# A nanobody against a Bacteroidota cAMP-binding domain

The starting design is a 118-residue nanobody that rests its three CDR loops and part of its framework on a largely helical, positively charged patch. Its target is a Bacteroidota cAMP-binding domain, of the kind found in CRP or in regulatory subunits of cAMP-dependent protein kinases.

Target sequence: MIDNFERFITSETACTKDEVKLICSLATEKKLRRRQLLMHEGEVCRFKAFVIKGLLRTYRTGDDGAEYNMRFAVENGWMLDTESYNSQLPSKYNIEALEDTAVLLWSRETMDKIFEAVPAFRSYSEKLKTSSHDANLNRILMNISYTAEEKYQEFVTSFPDVFRRIPLHMVASYLGVSRETLSRIRHAQLKRQKEFNDNGQQ

Starting design: QVKLEESGGGLVQAGGSLRLSCAASGSTSGINSIGWFRQAPGKEREFVADIDWDDDRTYYADSVKGRFTIYRDNYKNTVYLQMNSLKPEDTAVYYCNAEKNAGDPVYWGQGTQVTVSS

Co-folded model of the target and the binder:
Amino acid sequence: MIDNFERFITSETACTKDEVKLICSLATEKKLRRRQLLMHEGEVCRFKAFVIKGLLRTYRTGDDGAEYNMRFAVENGWMLDTESYNSQLPSKYNIEALEDTAVLLWSRETMDKIFEAVPAFRSYSEKLKTSSHDANLNRILMNISYTAEEKYQEFVTSFPDVFRRIPLHMVASYLGVSRETLSRIRHAQLKRQKEFNDNGQQ
Amino acid sequence: QVKLEESGGGLVQAGGSLRLSCAASGSTSGINSIGWFRQAPGKEREFVADIDWDDDRTYYADSVKGRFTIYRDNYKNTVYLQMNSLKPEDTAVYYCNAEKNAGDPVYWGQGTQVTVSS
């Protein structure tokens, strides 16, 4: 489990092996069963989580009981509520395991000490923040300008591992389209693929 | 593989009610939802209703909201569609479907005819 983290961070950063071992030594391992919450809405997010194995989502429950999926993290992904983590105010979101999941956790205090001791890891964190910002801008553009069909195709292309591991209604929630619309799009695509295969065209 | 068996279709007068049943058997582990589509003569197959396996959350097409109710029994192997205030426009073959993950195949039943006379 921890060996996966060490290999990943060593490959993605300029951290030395000794620095990566220090970072790992300060982590707490936690296992979650499917549907167990890592964090409840209304709690303060006091950690960063790294997914060793499994799948996490961030979601909010609306007043109507609908769930609004904000983010997914698979293996080698990070998960936290950044707004709550930085402000130390209550989170608007739940963080939930969608499969049996194992994570490494660092408290905010521990992570601050790591950034002071390991500048290469701080640099990695800044790169992740930049990549996340760019991805969020692209998601805003998608929401403004894409049709439901284009949103669906973008999800399948960008998150094929998540797509294979979650139910369609969670994809619909993430894209901000109705379950009915996404079912129609998926059905139409399956029909076109069947017609293409039956005609023998490649 | 998942086998789905529909029942409960038939002929009913406008304003009447029917209850459709969908029994799931076979390799049912990993099912995330069971639902209903319908296909009227000369039209594309369209979504009607769906129920999530984990939390029983329900979804409905706008055309059936308030008239149709999807639910399942305590043993979670059978899904029902209670259809009230039926209209001639509801006449179609109703298909049960089962879905696992979004990237997995969709499983279909053979269909059951619902005919609403005016």

Residues are numbered sequentially along each chain, with no antibody scheme. Every structure and binding effect described here is computed rather than measured.

The binder's CDR1 touches target P167, while CDR2 meets target R34, R35, H169 and R179. CDR3 lies along target F163 to L168 and reaches R179 and R186. The framework leans on the target helix bearing E180, S183, H187 and K191.

Each mutant is made from, and compared with, the parent sequence, meaning the best design so far.

## The CDR3 backbone

Q: Binder D104 hydrogen-bonds through its backbone to target R186. Does D to N at position 104 favour binding or disfavour it?

A: It strongly disfavours predicted binding and is dropped. No reliable pose emerges, so contacts cannot explain the loss. Asparagine has a similar shape but no charge, which suggests that the charge matters near this basic surface.

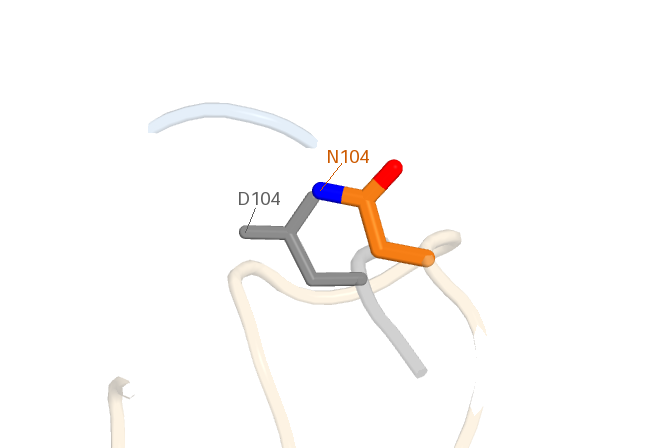
D to N at position 104, old side chain gray and new one orange; target residues, blue in close-ups, are too distant to appear here. The close-ups each come from a single predicted structure, whose polar contacts are dashed; the description keeps to bonds found in a majority of the models.

Q: Binder G103 shares a backbone hydrogen bond with target F163. Following G to A at position 103, how does the mutant compare with the parent sequence?

A: It is predicted to bind worse and is set aside. A103 keeps the bond and presses against target F163 and R164, but binder N101 loses target I166, and binder D104 loses its bond to target R186. In this parent sequence, the added methyl may cost the loop more than it contributes.

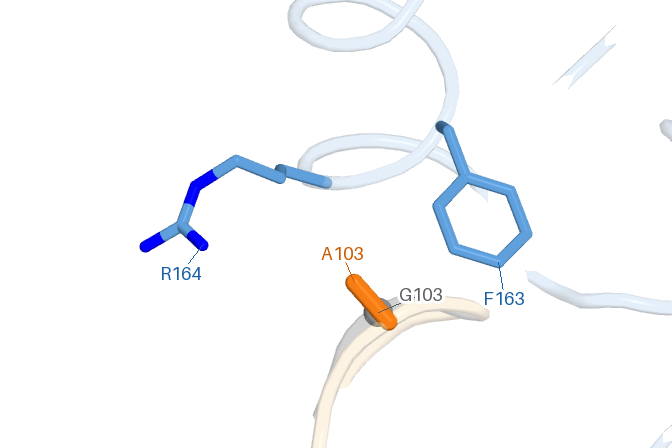
G to A at position 103, with target F163 and R164.

## CDR2 and the neighbouring loops

Q: Binder D55, in CDR2, only grazes target R35. Should D to S at position 55 be considered a gain-of-binding change?

A: Yes, it gains predicted binding, and the mutant becomes the parent sequence. S55 has no lasting target contact. Elsewhere, binder F47 reaches target S183 and the binder D62 backbone bonds to target E180, while binder D104 loses its bond to target R186. The benefit looks indirect, perhaps from easing charge crowding in an acidic loop.

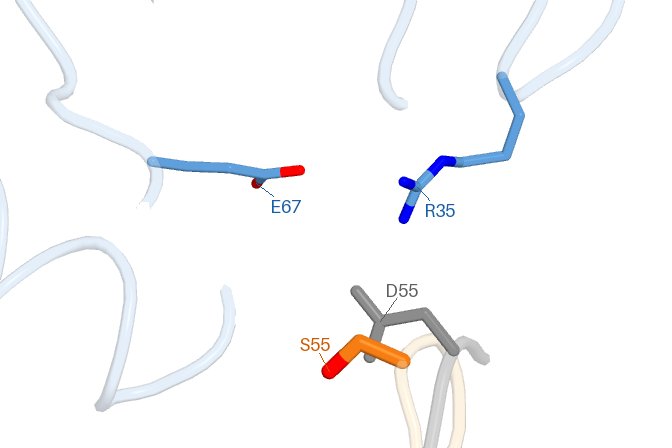
D to S at position 55, with target R35 and E67.

Q: Binder N32 rests on target P167, binder D52 hydrogen-bonds to target H169, and binder G103 pairs with the target F163 backbone. Do N to L at position 32, D to Q at position 52 and G to R at position 103 together disrupt association?

A: Yes, predicted association is severely disrupted, and the changes are discarded. The mutant finds no dependable placement. All three side chains grow bulkier, so crowding is plausible, but no single change can be blamed.

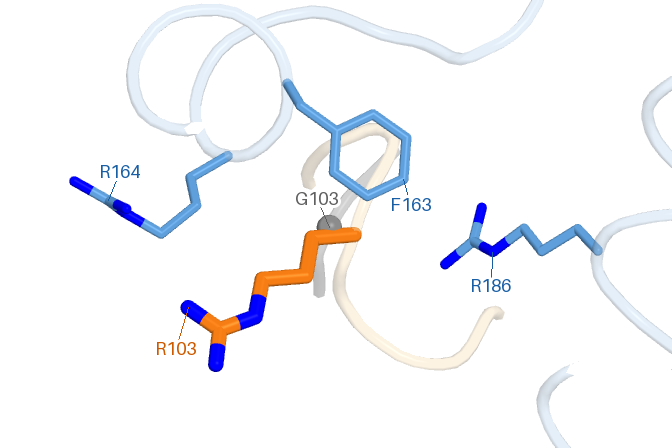
G to R at position 103, with target F163, R164 and R186.

Q: Binder R57, in CDR2, currently lies against target A66. Does R to N at position 57 favour binding or disfavour it?

A: Neither, the prediction suggests, and R57 stays. N57 makes no persistent target contact, so the arginine's touch on target A66 is probably worth little.

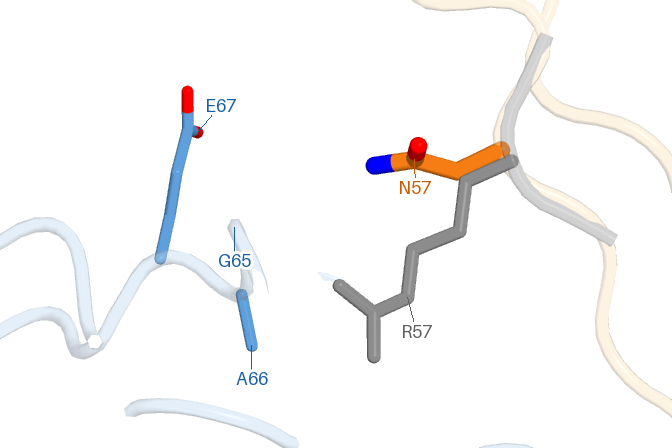
R to N at position 57, with target G65, A66 and E67.

## Around the target's F163 to H169 stretch

Q: Binder N32, in CDR1, sits against target P167. Following N to I at position 32, how does the mutant compare with the parent sequence?

A: It is predicted to bind far worse and is dropped. There is no trustworthy pose to inspect. A branched, hydrophobic side chain may suit this spot poorly, since the target's proline has the charged R34 and R165 nearby.

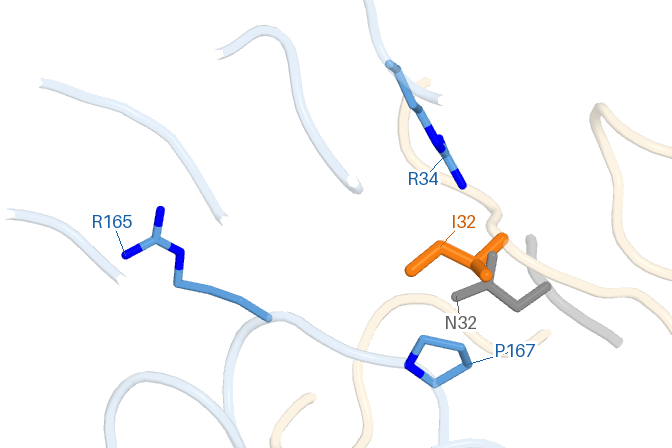
N to I at position 32, with target R34, R165 and P167.

Q: In the parent sequence carrying S55, binder G103 still bonds to the target F163 backbone. Should G to A at position 103 be considered a gain-of-binding change here?

A: Yes, it gains predicted binding and is carried forward. A103 nestles against target F163 and R164, though without the backbone bond. Binder N32 and E44 gain hydrogen bonds to target R34 and H187 respectively, and binder D52 forms a salt bridge with target R35. Binder R45 leaves target H187, and binder N101 leaves target I166.

The same change hurts in the starting design. One possible reason for the difference is that the binder D104 bond it costs there is already absent here.

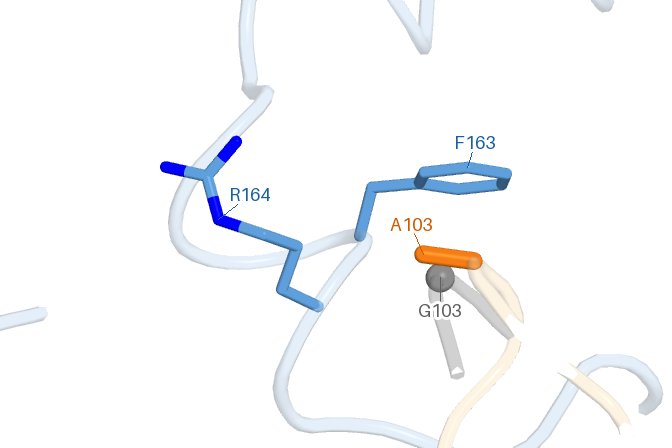
G to A at position 103, beside target F163 and R164.

Q: Binder N32 now contacts target R34 and P167, binder D52 holds target R35 and H169, and binder Y59 meets target H169 and R179. Do N to I at position 32, D to G at position 52 and Y to R at position 59 together disrupt association?

A: Yes, modelled association is greatly weakened, and the parent sequence stands. I32 keeps only target P167, G52 holds nothing steadily, and R59 touches target H169 without a hydrogen bond. The pose shifts: binder E44 loses target H187 and K191, and binder R57 approaches the like-charged target R35. Losing so many polar contacts probably matters, though the changes' shares cannot be separated.

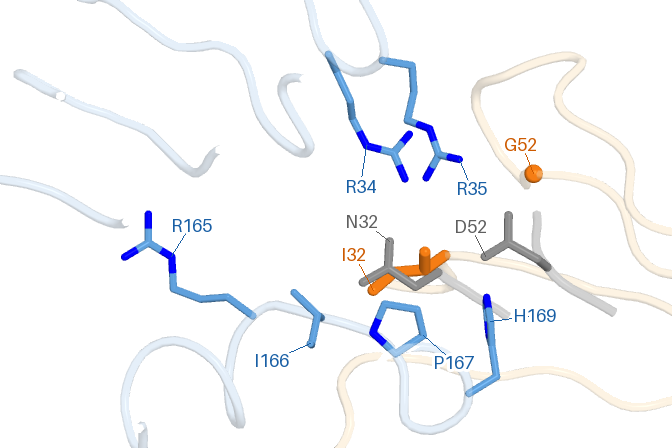
N to I at position 32 and D to G at position 52, with target residues including R34, R35, P167 and H169.

Q: Binder A102, in CDR3, tucks against target F163 and L168, and its backbone bonds to target F163, I166 and R186. Does A to Y at position 102 favour binding or disfavour it?

A: It heavily disfavours predicted binding, so A102 stays. No convincing complex forms. A tyrosine ring is probably too large for the methyl's space and would pry the backbone from its partners.

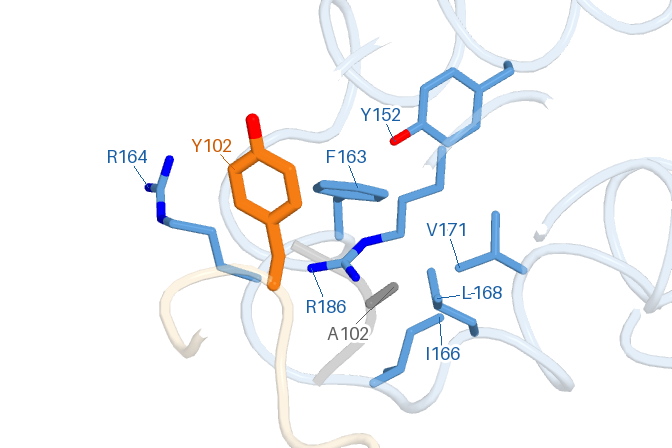
A to Y at position 102, with target residues including F163, I166, L168 and R186.

## CDR2 near target R35 and E67

Q: Binder S55 only brushes target R35. Following S to L at position 55, how does the mutant compare with the parent sequence?

A: Its predicted binding is far worse, and S55 stays. L55 reaches target H169, but binder N32, E44 and F47 lose contacts with target R34, H187 and R179 respectively. Fitting the leucine in seems to unsettle the wider interface.

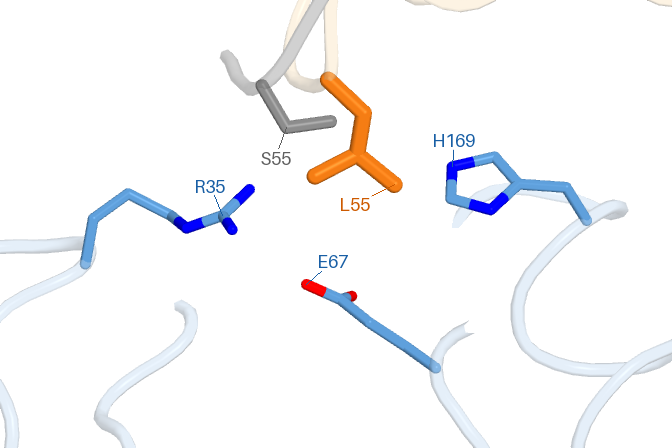
S to L at position 55, with target R35, E67 and H169.

Q: Binder R57 now bonds to the target G65 backbone and forms a salt bridge with target E67. Should R to N at position 57 be considered a gain-of-binding change in this setting?

A: Yes, it gains computed binding and joins the parent sequence. N57 scarcely reaches target E67, while the binder I31 backbone gains a hydrogen bond to target R34. The local contacts do not explain why a previously neutral change helps. A shorter, uncharged side chain may let the loops of this parent sequence settle nearer the target's arginines.

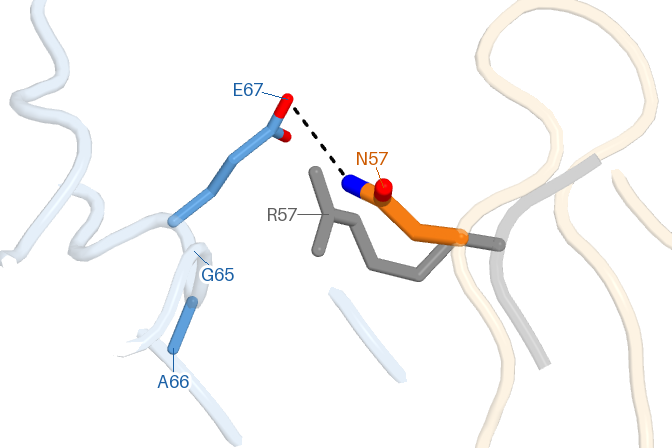
R to N at position 57, beside target G65, A66 and E67.

## CDR3 and CDR1 beside the target's arginines

Q: Binder V106, in CDR3, has no regular contact with the target. Does V to E at position 106 disrupt association?

A: No, predicted association is essentially unaffected, and the mutant is not kept. E106 forms a salt bridge with target R186, but binder P105 stops resting on that arginine. The two effects may cancel.

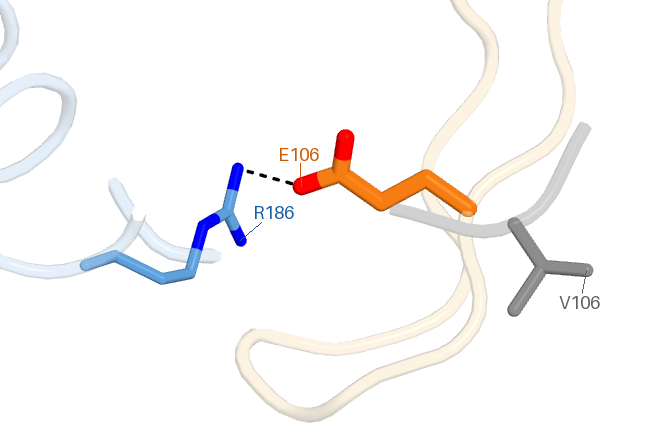
V to E at position 106, with target R186.

Q: Binder K100 skims target R165, and binder V106 has no steady partner. Binder N101 lies against target R164 and R165 and bonds to the backbone of the former. Do K to E at position 100, N to S at position 101 and V to E at position 106 together favour binding or disfavour it?

A: They favour predicted binding, and all three enter the parent sequence. E100 only skims target R165, S101 touches target R164, and E106 holds no lasting contact, so direct contacts do not account for the gain. A more negative CDR3 may better complement this arginine-rich surface, but the credit belongs to the set.

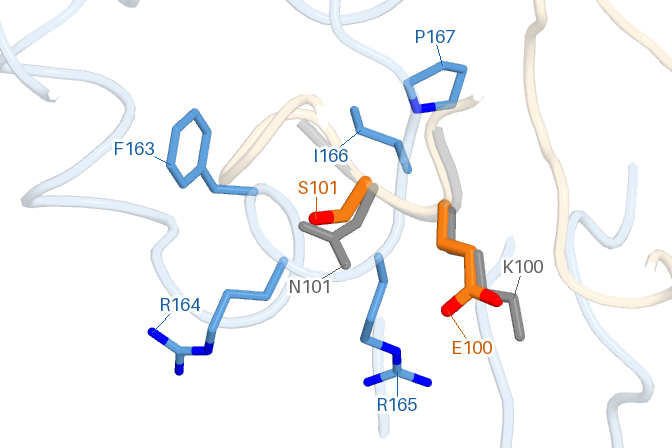
N to S at position 101 and K to E at position 100, with target residues including R164 and R165.

Q: Binder A103 lies against target F163 and R164. Following A to S at position 103, how does the mutant compare with the parent sequence?

A: It is predicted to bind comparably, and A103 stays. S103 touches the same residues, suggesting that its hydroxyl fits but adds little.

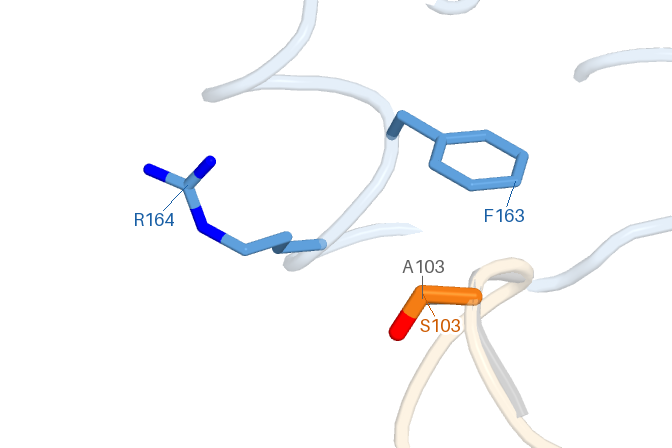
A to S at position 103, with target F163 and R164.

Q: Binder N32 rests on target P167 and hydrogen-bonds to target R34 and the target R165 backbone. Should N to S at position 32 be considered a gain-of-binding change?

A: No, the predicted effect is neutral, and N32 stays. S32 keeps the proline contact but neither bond. Binder S101 gains a bond to the target R164 backbone and a contact with target R165, which may compensate.

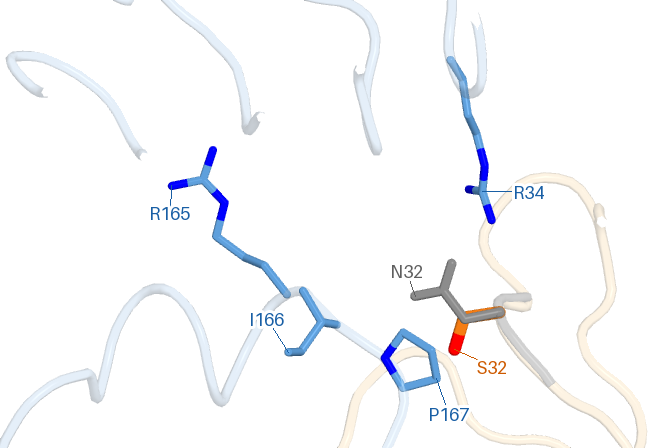
N to S at position 32, with target R34, R165, I166 and P167.

## The whole interface

The best design overall is the mutant that introduces E100, S101 and E106 on top of S55, N57 and A103. It is predicted to bind far better than the starting design, and its interface is modelled with confidence.

Final design: QVKLEESGGGLVQAGGSLRLSCAASGSTSGINSIGWFRQAPGKEREFVADIDWDSDNTYYADSVKGRFTIYRDNYKNTVYLQMNSLKPEDTAVYYCNAEESAADPEYWGQGTQVTVSS

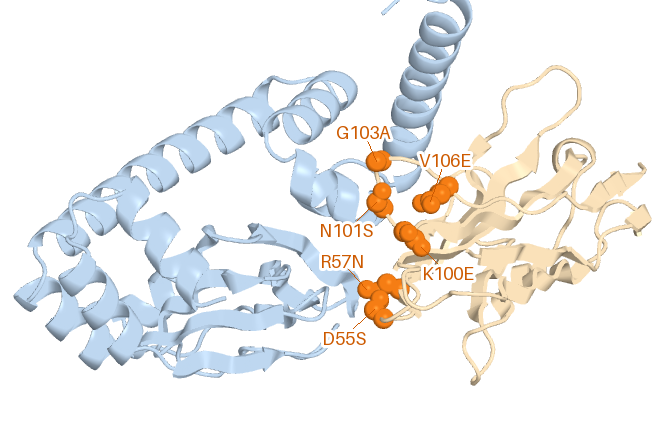
The final complex, target pale blue and binder pale orange, with side chains that differ from the start as orange spheres.

The predictions favour acidic side chains facing this target's basic ones. Binder D50 pairs with target R179, binder D52 with target R35, and binder D54 with target R34 and R35. Binder E99 bridges target R179 and R186, and binder E44 meets target K191. Aromatic residues add packing: binder F47 covers target R179, E180 and S183, while binder Y59 joins D52 in holding target H169.

Where the fit is close, the predictions favour small binder residues: alanine at 102, alanine or serine at 103 in the later parent sequences, and asparagine or serine at 32. At the margins they favour serine at 55, asparagine at 57 in a suitable background, and E100, S101 and E106 as a group.

They disfavour bulky hydrophobic residues at binder positions 32 and 55, a large ring at 102, and neutralising binder D104. A new contact can cost others elsewhere, and a change's predicted value can depend on the sequence that receives it.